# A nanobody against a DUF3859 domain: strands, loops and side chains

A site made of β-strands and loops poses a mixed chemical problem. Its aromatic and aliphatic side chains offer surface to bury, while its charges and exposed backbone groups need new partners once water is displaced. The target here is a DUF3859 domain-containing protein from an unclassified Parabacteroides, and the binder is a 119-residue nanobody.

Target sequence: MPKIAPVFSIKSYGLYTAWDRGSKDLPKIIKHTLDIPAELGVEFGFILSVKKGKGEILEYCIDHPPFCDEDGKVMPPFVGTYFVNSNDFEFFLGDTIWEPADDKRGTWTLVVSYKGKEVARKCFNIF

Starting nanobody: QVQLVESGGGLVQAGGSLRLSCAASGSVDIVETMGWYRQAPGKQRELVAAIYSDGITIYADSVKGRFTISRDNAKNTVYLQMNSLKPGDTAVYYCNLNGYLGRRWVQYWGQGTQVTVSS

All structures and binding outcomes here come from computed models, and none has been measured. Residues are numbered sequentially along each chain, without an antibody numbering scheme.

At the start, the binder's CDR2 lies against the target strand carrying T81, Y82 and F83. CDR3 spans the target's Y60, I62, F78 and V79 and reaches its loop residues A18, R21 and W98. Each trial applies one or more swaps to the incumbent, the best design so far, and is compared with it.

## CDR3 and its surroundings

Trial 1 makes I58→L, N96→A and R103→H. Carrying these swaps, the binder is predicted to hold the target far more weakly than the incumbent does. In the incumbent, I58 of CDR2 rests on the target's I57, T81 and F83, and N96 only grazes the target's V79. The binder's R103 leans on the target's A18 and hydrogen-bonds through its backbone to R21 and T96. The variant yields no reliable model of the complex, so the loss cannot be traced to one swap.

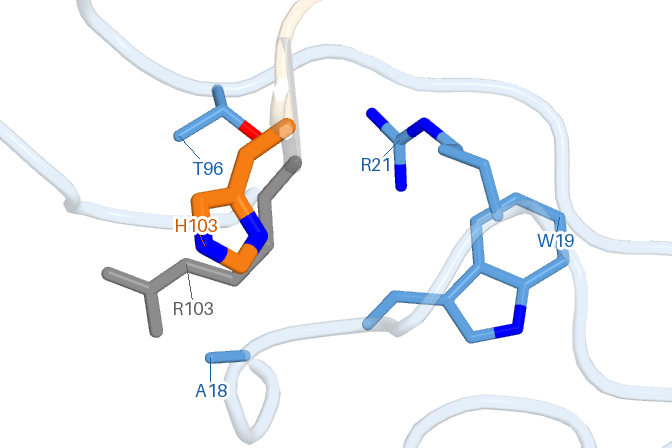
R103→H beside the target's A18, W19, R21 and T96, with the old side chain gray, the new one orange and target residues blue. Each close-up shows one of several predicted models, with close polar atoms joined by dashes; the text follows the consensus of the predictions, so the two can differ.

Trial 2 combines Y100→W, R103→F and W105→Y in CDR3. In this variant, predicted recognition of the target is much poorer. The swaps enlarge the ring lying on the target's R21, remove the charge at binder position 103, and shrink the ring covering the target's Y60, I62 and F78. Any of these could disturb the loop's fit, and no dependable pose emerges to tell them apart.

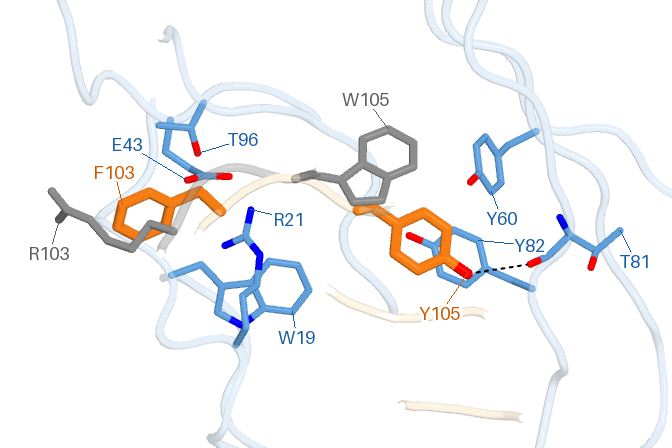
R103→F and W105→Y, shown with target residues including R21, E43, Y60 and T96.

Trial 3 pairs Y59→H with R103→K. For the modelled complex, this is a roughly affinity-neutral change, and the incumbent stays. The binder's Y59 only brushes the target's I57, and histidine makes no lasting contact. Lysine keeps the backbone hydrogen bond to the target's R21 but drops the contacts with A18 and T96, which suggests that those two contribute little here.

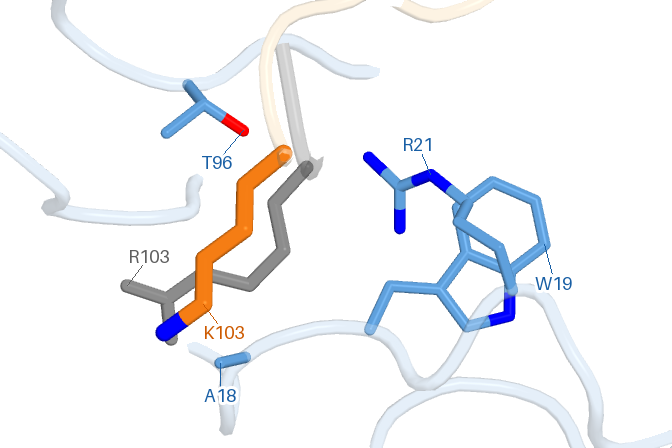
R103→K near the target's A18, W19, R21 and T96.

Trial 4 makes W105→D alone. The predicted effect is that binding gets stronger, and the variant becomes the incumbent. Tryptophan's packing on the target's Y60, I62 and F78 is lost. Aspartate instead forms a salt bridge with the target's R21, rests against D95 and bonds to it through the binder backbone. The binder's N98 also gains a hydrogen bond to the target's V79 backbone. These polar links appear to outweigh both the lost ring and the like charge on D95.

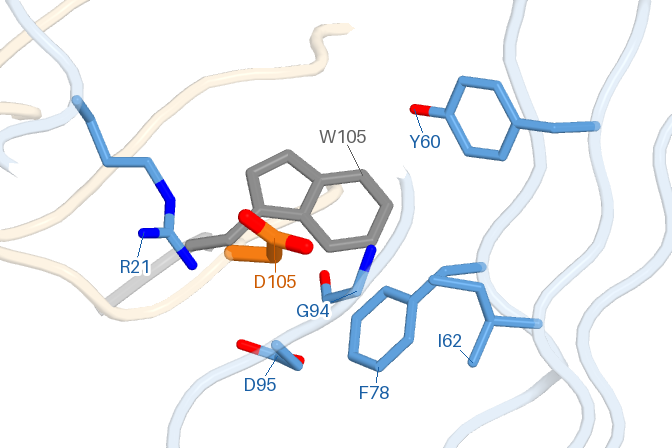
W105→D among the target's R21, Y60, I62, F78, G94 and D95.

Trial 5 makes the neighbouring swap V106→A. With alanine there, the modelled interaction is far weaker than the incumbent's. The binder's V106 has no steady contact with the target, and the variant has no reliable pose, so contacts do not explain this result.

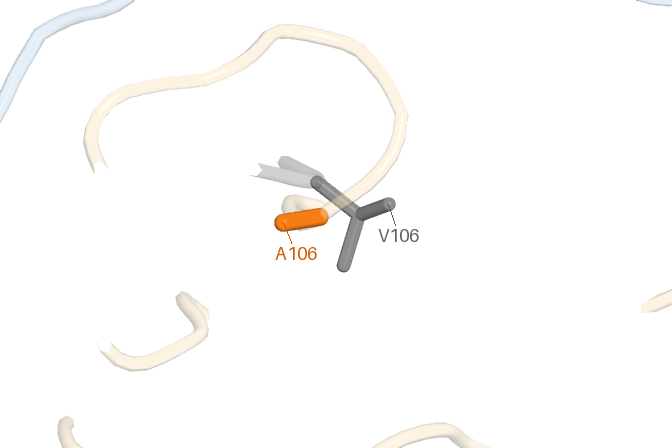
V106→A laid onto the earlier design's pose, with no target residue close enough to be drawn.

Trial 6 introduces R104→L and Q107→L. Computed recognition of the target falls sharply, and the binder finds no convincing placement. In the incumbent, R104 lies on the target's W98, while Q107 lies on F78 and hydrogen-bonds to the target's V79 backbone. Leucine can offer neither a charge to the ring nor a side-chain hydrogen bond to the strand, but the two losses cannot be weighed separately.

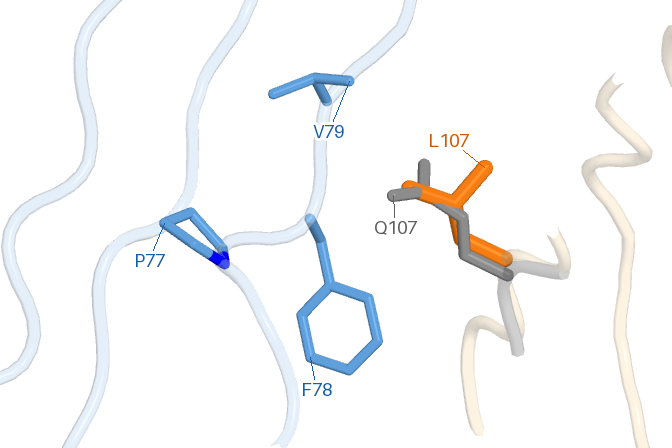
Q107→L laid onto the earlier design's pose, beside the target's P77, F78 and V79.

Trial 7 brings together V31→I, D105→R and Q107→T. The set is predicted to be strongly affinity-enhancing, and all three swaps enter the incumbent. The binder's R105 gives up the salt bridge to the target's R21 but covers Y60, I62 and F78, as tryptophan did. It also hydrogen-bonds to the target's Y60, Y82 and G94 backbone, while keeping the packing and backbone bond with D95. A long aliphatic stem with a charged, hydrogen-donating tip plausibly suits this aromatic patch beside an acid.

Meanwhile, the binder's T107 keeps contact with the target's F78 but loses the bond to V79. Position 31 in CDR1 stays off the target, and the binder's E32 gains a hydrogen bond to the target's Y60. The contacts point to arginine as the main contributor, although it is not tested alone.

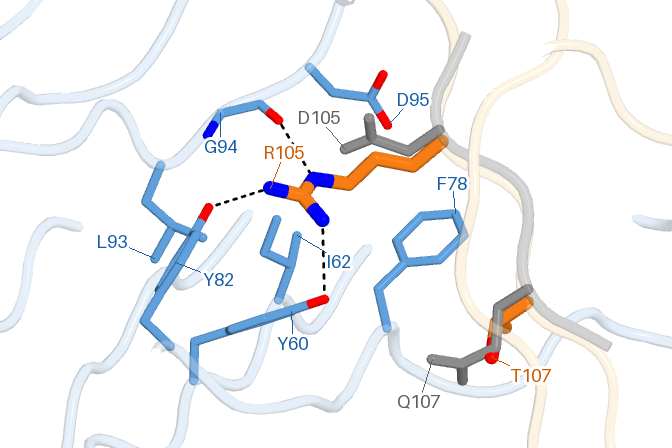
D105→R and Q107→T with the target's Y60, I62, F78, Y82, L93, G94 and D95.

## Around the target's Y60 and R21

Trial 8 makes E32→V in CDR1. Binding is expected to get neither stronger nor weaker, so the swap is not kept. Valine loses the hydrogen bond to the target's Y60, and the binder's R105 stops packing on Y60 and D95. In exchange, the binder's R103 settles on the target's R21, and its R104 forms a salt bridge with the target's E70. The glutamate's bond thus seems dispensable or readily offset.

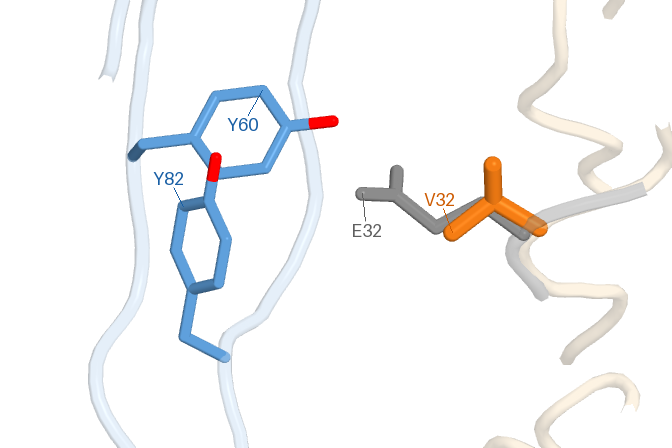
E32→V near the target's Y60 and Y82.

Trial 9 makes Y100→F. Carrying phenylalanine, the binder forms a predicted interaction that about matches the incumbent's, and tyrosine stays. The ring still lies on the target's R21 and now touches W19, while the binder's R103 also meets R21. The ring, more than the hydroxyl, appears to do this position's work.

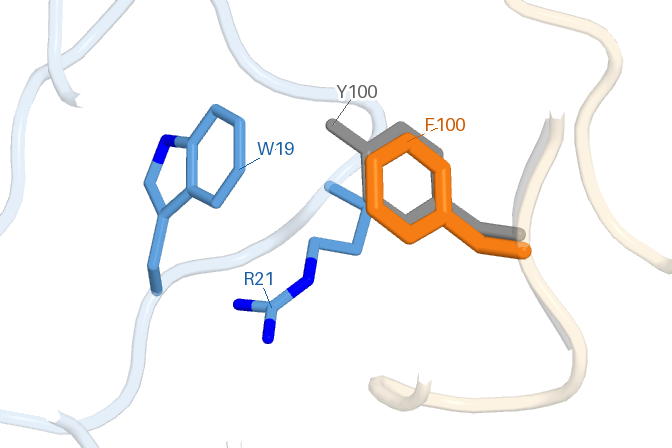
Y100→F beside the target's W19 and R21.

## CDR2 and the T81–F83 strand

Trial 10 combines A50→F, Y52→M and R104→V. In this variant, modelled recognition is far poorer. The binder's Y52 hydrogen-bonds to the target's T81 and to the backbone of T81 and F83, and it packs on Y82 and F83. Methionine retains only the F83 contact. At binder position 50, phenylalanine skims the target's T81 just as alanine does, and V104 still reaches the target's W98. The binder's R103 also loses a bond to the target's T96, and its R105 loses packing on D95. The missing tyrosine bonds are a plausible, though not isolated, cause.

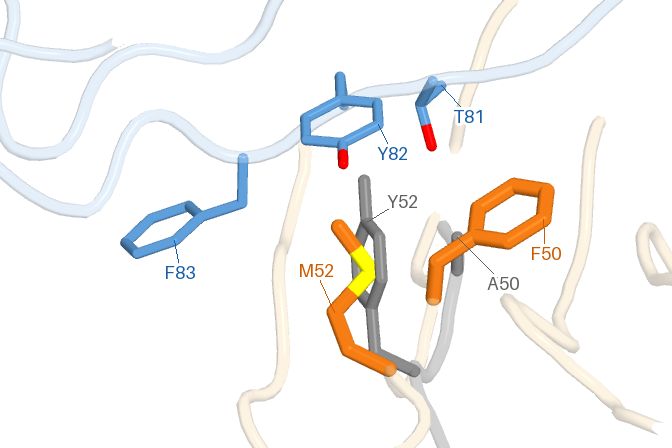
Y52→M and A50→F against the target's T81, Y82 and F83.

Trial 11 makes A50→Y and Y52→F. The pair is computed to be strongly affinity-reducing. The binder's F52 preserves packing on the target's Y82 and F83, but without a hydroxyl it makes none of tyrosine's hydrogen bonds. Y50 adds packing on the target's G80 and T81, and the binder's Q1 bonds to the target's D71. The binder's E32 loses its bond to the target's Y60, and R105 again loses packing on D95. This points to the hydroxyl at position 52, though added bulk at position 50 could also be responsible.

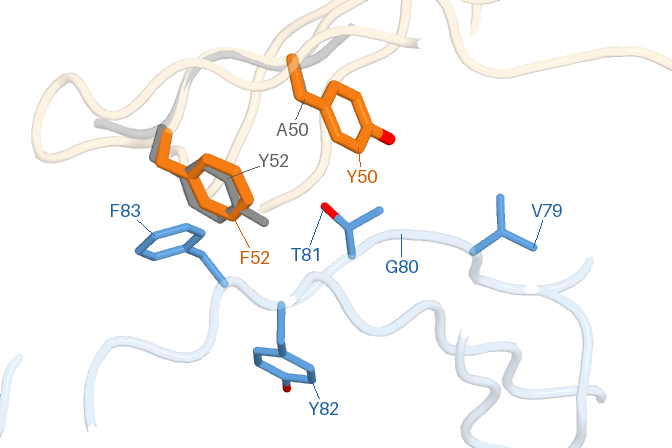
Y52→F and A50→Y along the target strand from V79 to F83.

## Across CDR2 and CDR3

Trial 12 pairs I58→Q with R105→G. The predicted effect is much weaker binding, with no trustworthy pose. Glutamine puts a polar amide where isoleucine lies on the target's I57, T81 and F83. Glycine removes the side chain that ties together the target's Y60, I62, F78, Y82 and G94. Either loss could be costly.

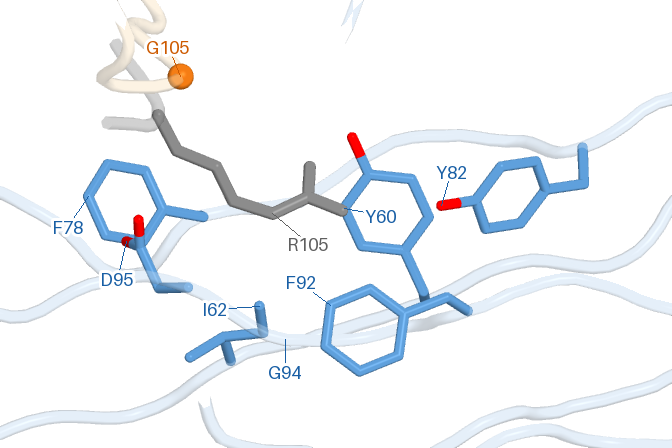
R105→G laid onto the earlier design's pose, with target residues including Y60, I62, F78, Y82 and D95.

Trial 13 makes L101→E and T107→Q. With both swaps, the binder is predicted to bind more strongly, and it becomes the incumbent. Glutamine keeps threonine's packing on the target's F78, adds packing on V79 and restores the hydrogen bond to that residue's backbone. Its longer reach probably suits the strand, although E101, which like leucine stays off the target, could help indirectly. Elsewhere, the binder's Q1 gains a bond to the target's E70, while its E32 lets go of the target's Y60 and its R105 stops packing on D95.

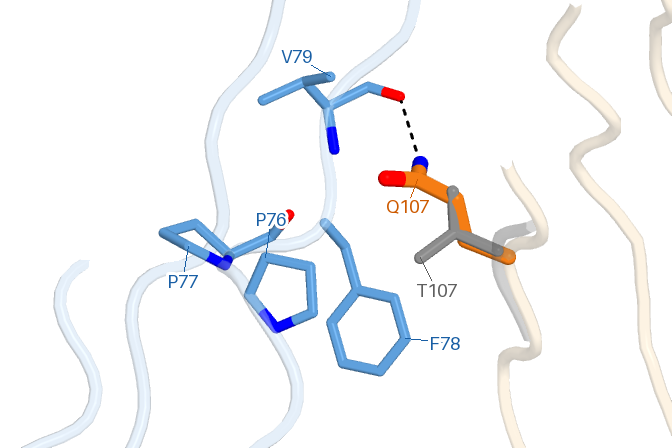
T107→Q beside the target's P76, P77, F78 and V79.

Trial 14 combines Y52→N and I56→L. Here, predicted recognition is poorer than the incumbent's. Leucine stays on the target's F83, but asparagine makes no lasting contact in place of tyrosine's packing and hydrogen bonds along T81–F83. The binder's I58 slips off the target's T81 and its Q1 loses the bond to E70, although its E32 regains the target's Y60. Together with the methionine and phenylalanine variants, this suggests that position 52 needs both reach and a polar tip.

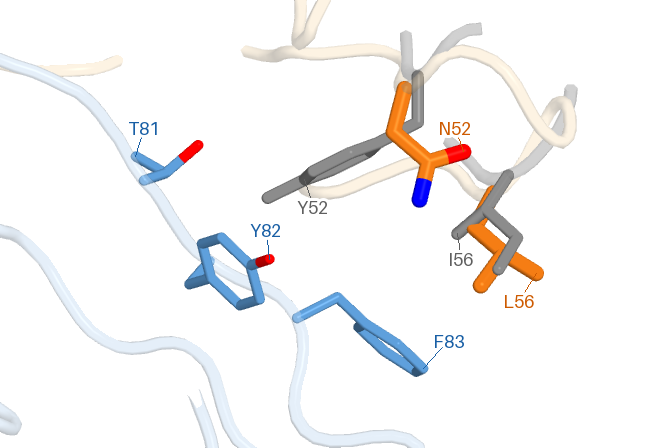
Y52→N and I56→L against the target's T81, Y82 and F83.

Trial 15 makes R103→G and V106→A. In the modelled complex the pair is about affinity-neutral, and it is not carried forward. The incumbent's R103 packs on the target's A18, W19, G41 and T96, hydrogen-bonds to G41 and T96, and forms a salt bridge with E43. Glycine keeps only backbone bonds to the target's R21 and T96, so the main chain may matter most here. Alanine gives up valine's slight touch on the target's F78. The contacts do not explain why V106→A is tolerated here when it was so costly alone in an earlier design.

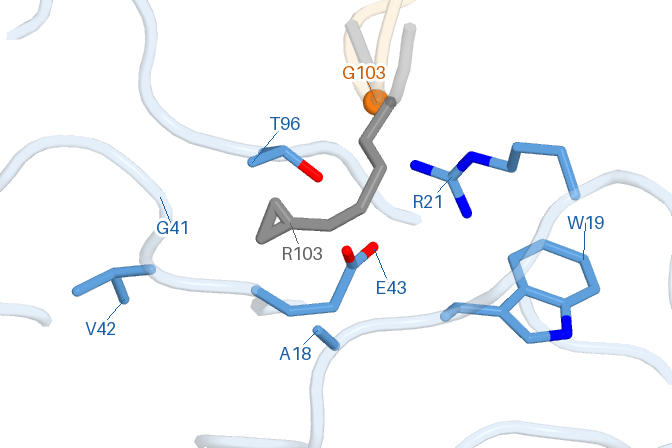
R103→G among target residues including A18, W19, R21, G41, E43 and T96.

## What this target wants from a binder

The best design is that of trial 13. It differs from the start by V31→I, L101→E and W105→R, and it is predicted to bind far better, with a confidently modelled interface.

Final nanobody: QVQLVESGGGLVQAGGSLRLSCAASGSVDIIETMGWYRQAPGKQRELVAAIYSDGITIYADSVKGRFTISRDNAKNTVYLQMNSLKPGDTAVYYCNLNGYEGRRRVQYWGQGTQVTVSS

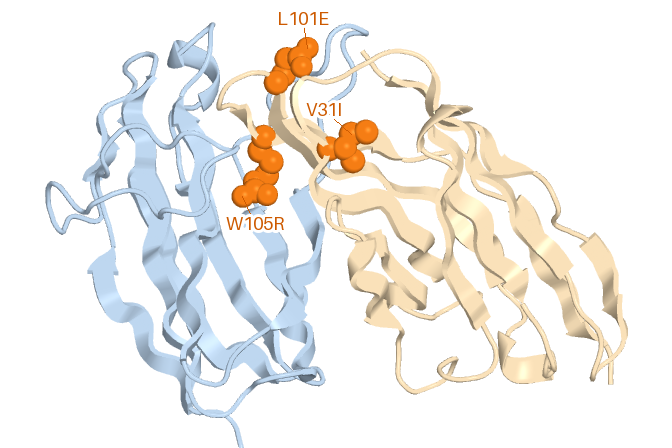
The whole final complex, with the target pale blue, the binder pale orange and the side chains that differ from the start as orange spheres.

The predictions favor side chains that pack and hydrogen-bond at once. At binder position 52, that means tyrosine along the target's T81–F83, supported by the aliphatic I56 and I58. At position 105, it means arginine across the target's Y60, I62 and F78, with bonds to Y60 and the G94 backbone. At position 107, it means glutamine lying on the target's F78 and bonding to the V79 backbone.

Beside the target's R21, the models accept tyrosine or phenylalanine at binder position 100. Position 103 seems to work largely through its backbone, with lysine and glycine each tolerated in one combination.

The predictions argue against replacing the binder's Y52 or I58, adding bulk at position 50, stripping the side chain from 105, putting histidine or phenylalanine at 103, or making 104 and 107 hydrophobic. All these warnings come from combined swaps, so each is provisional. The binder's V106 is also safer kept, since trimming it can be costly even though it hardly meets the target.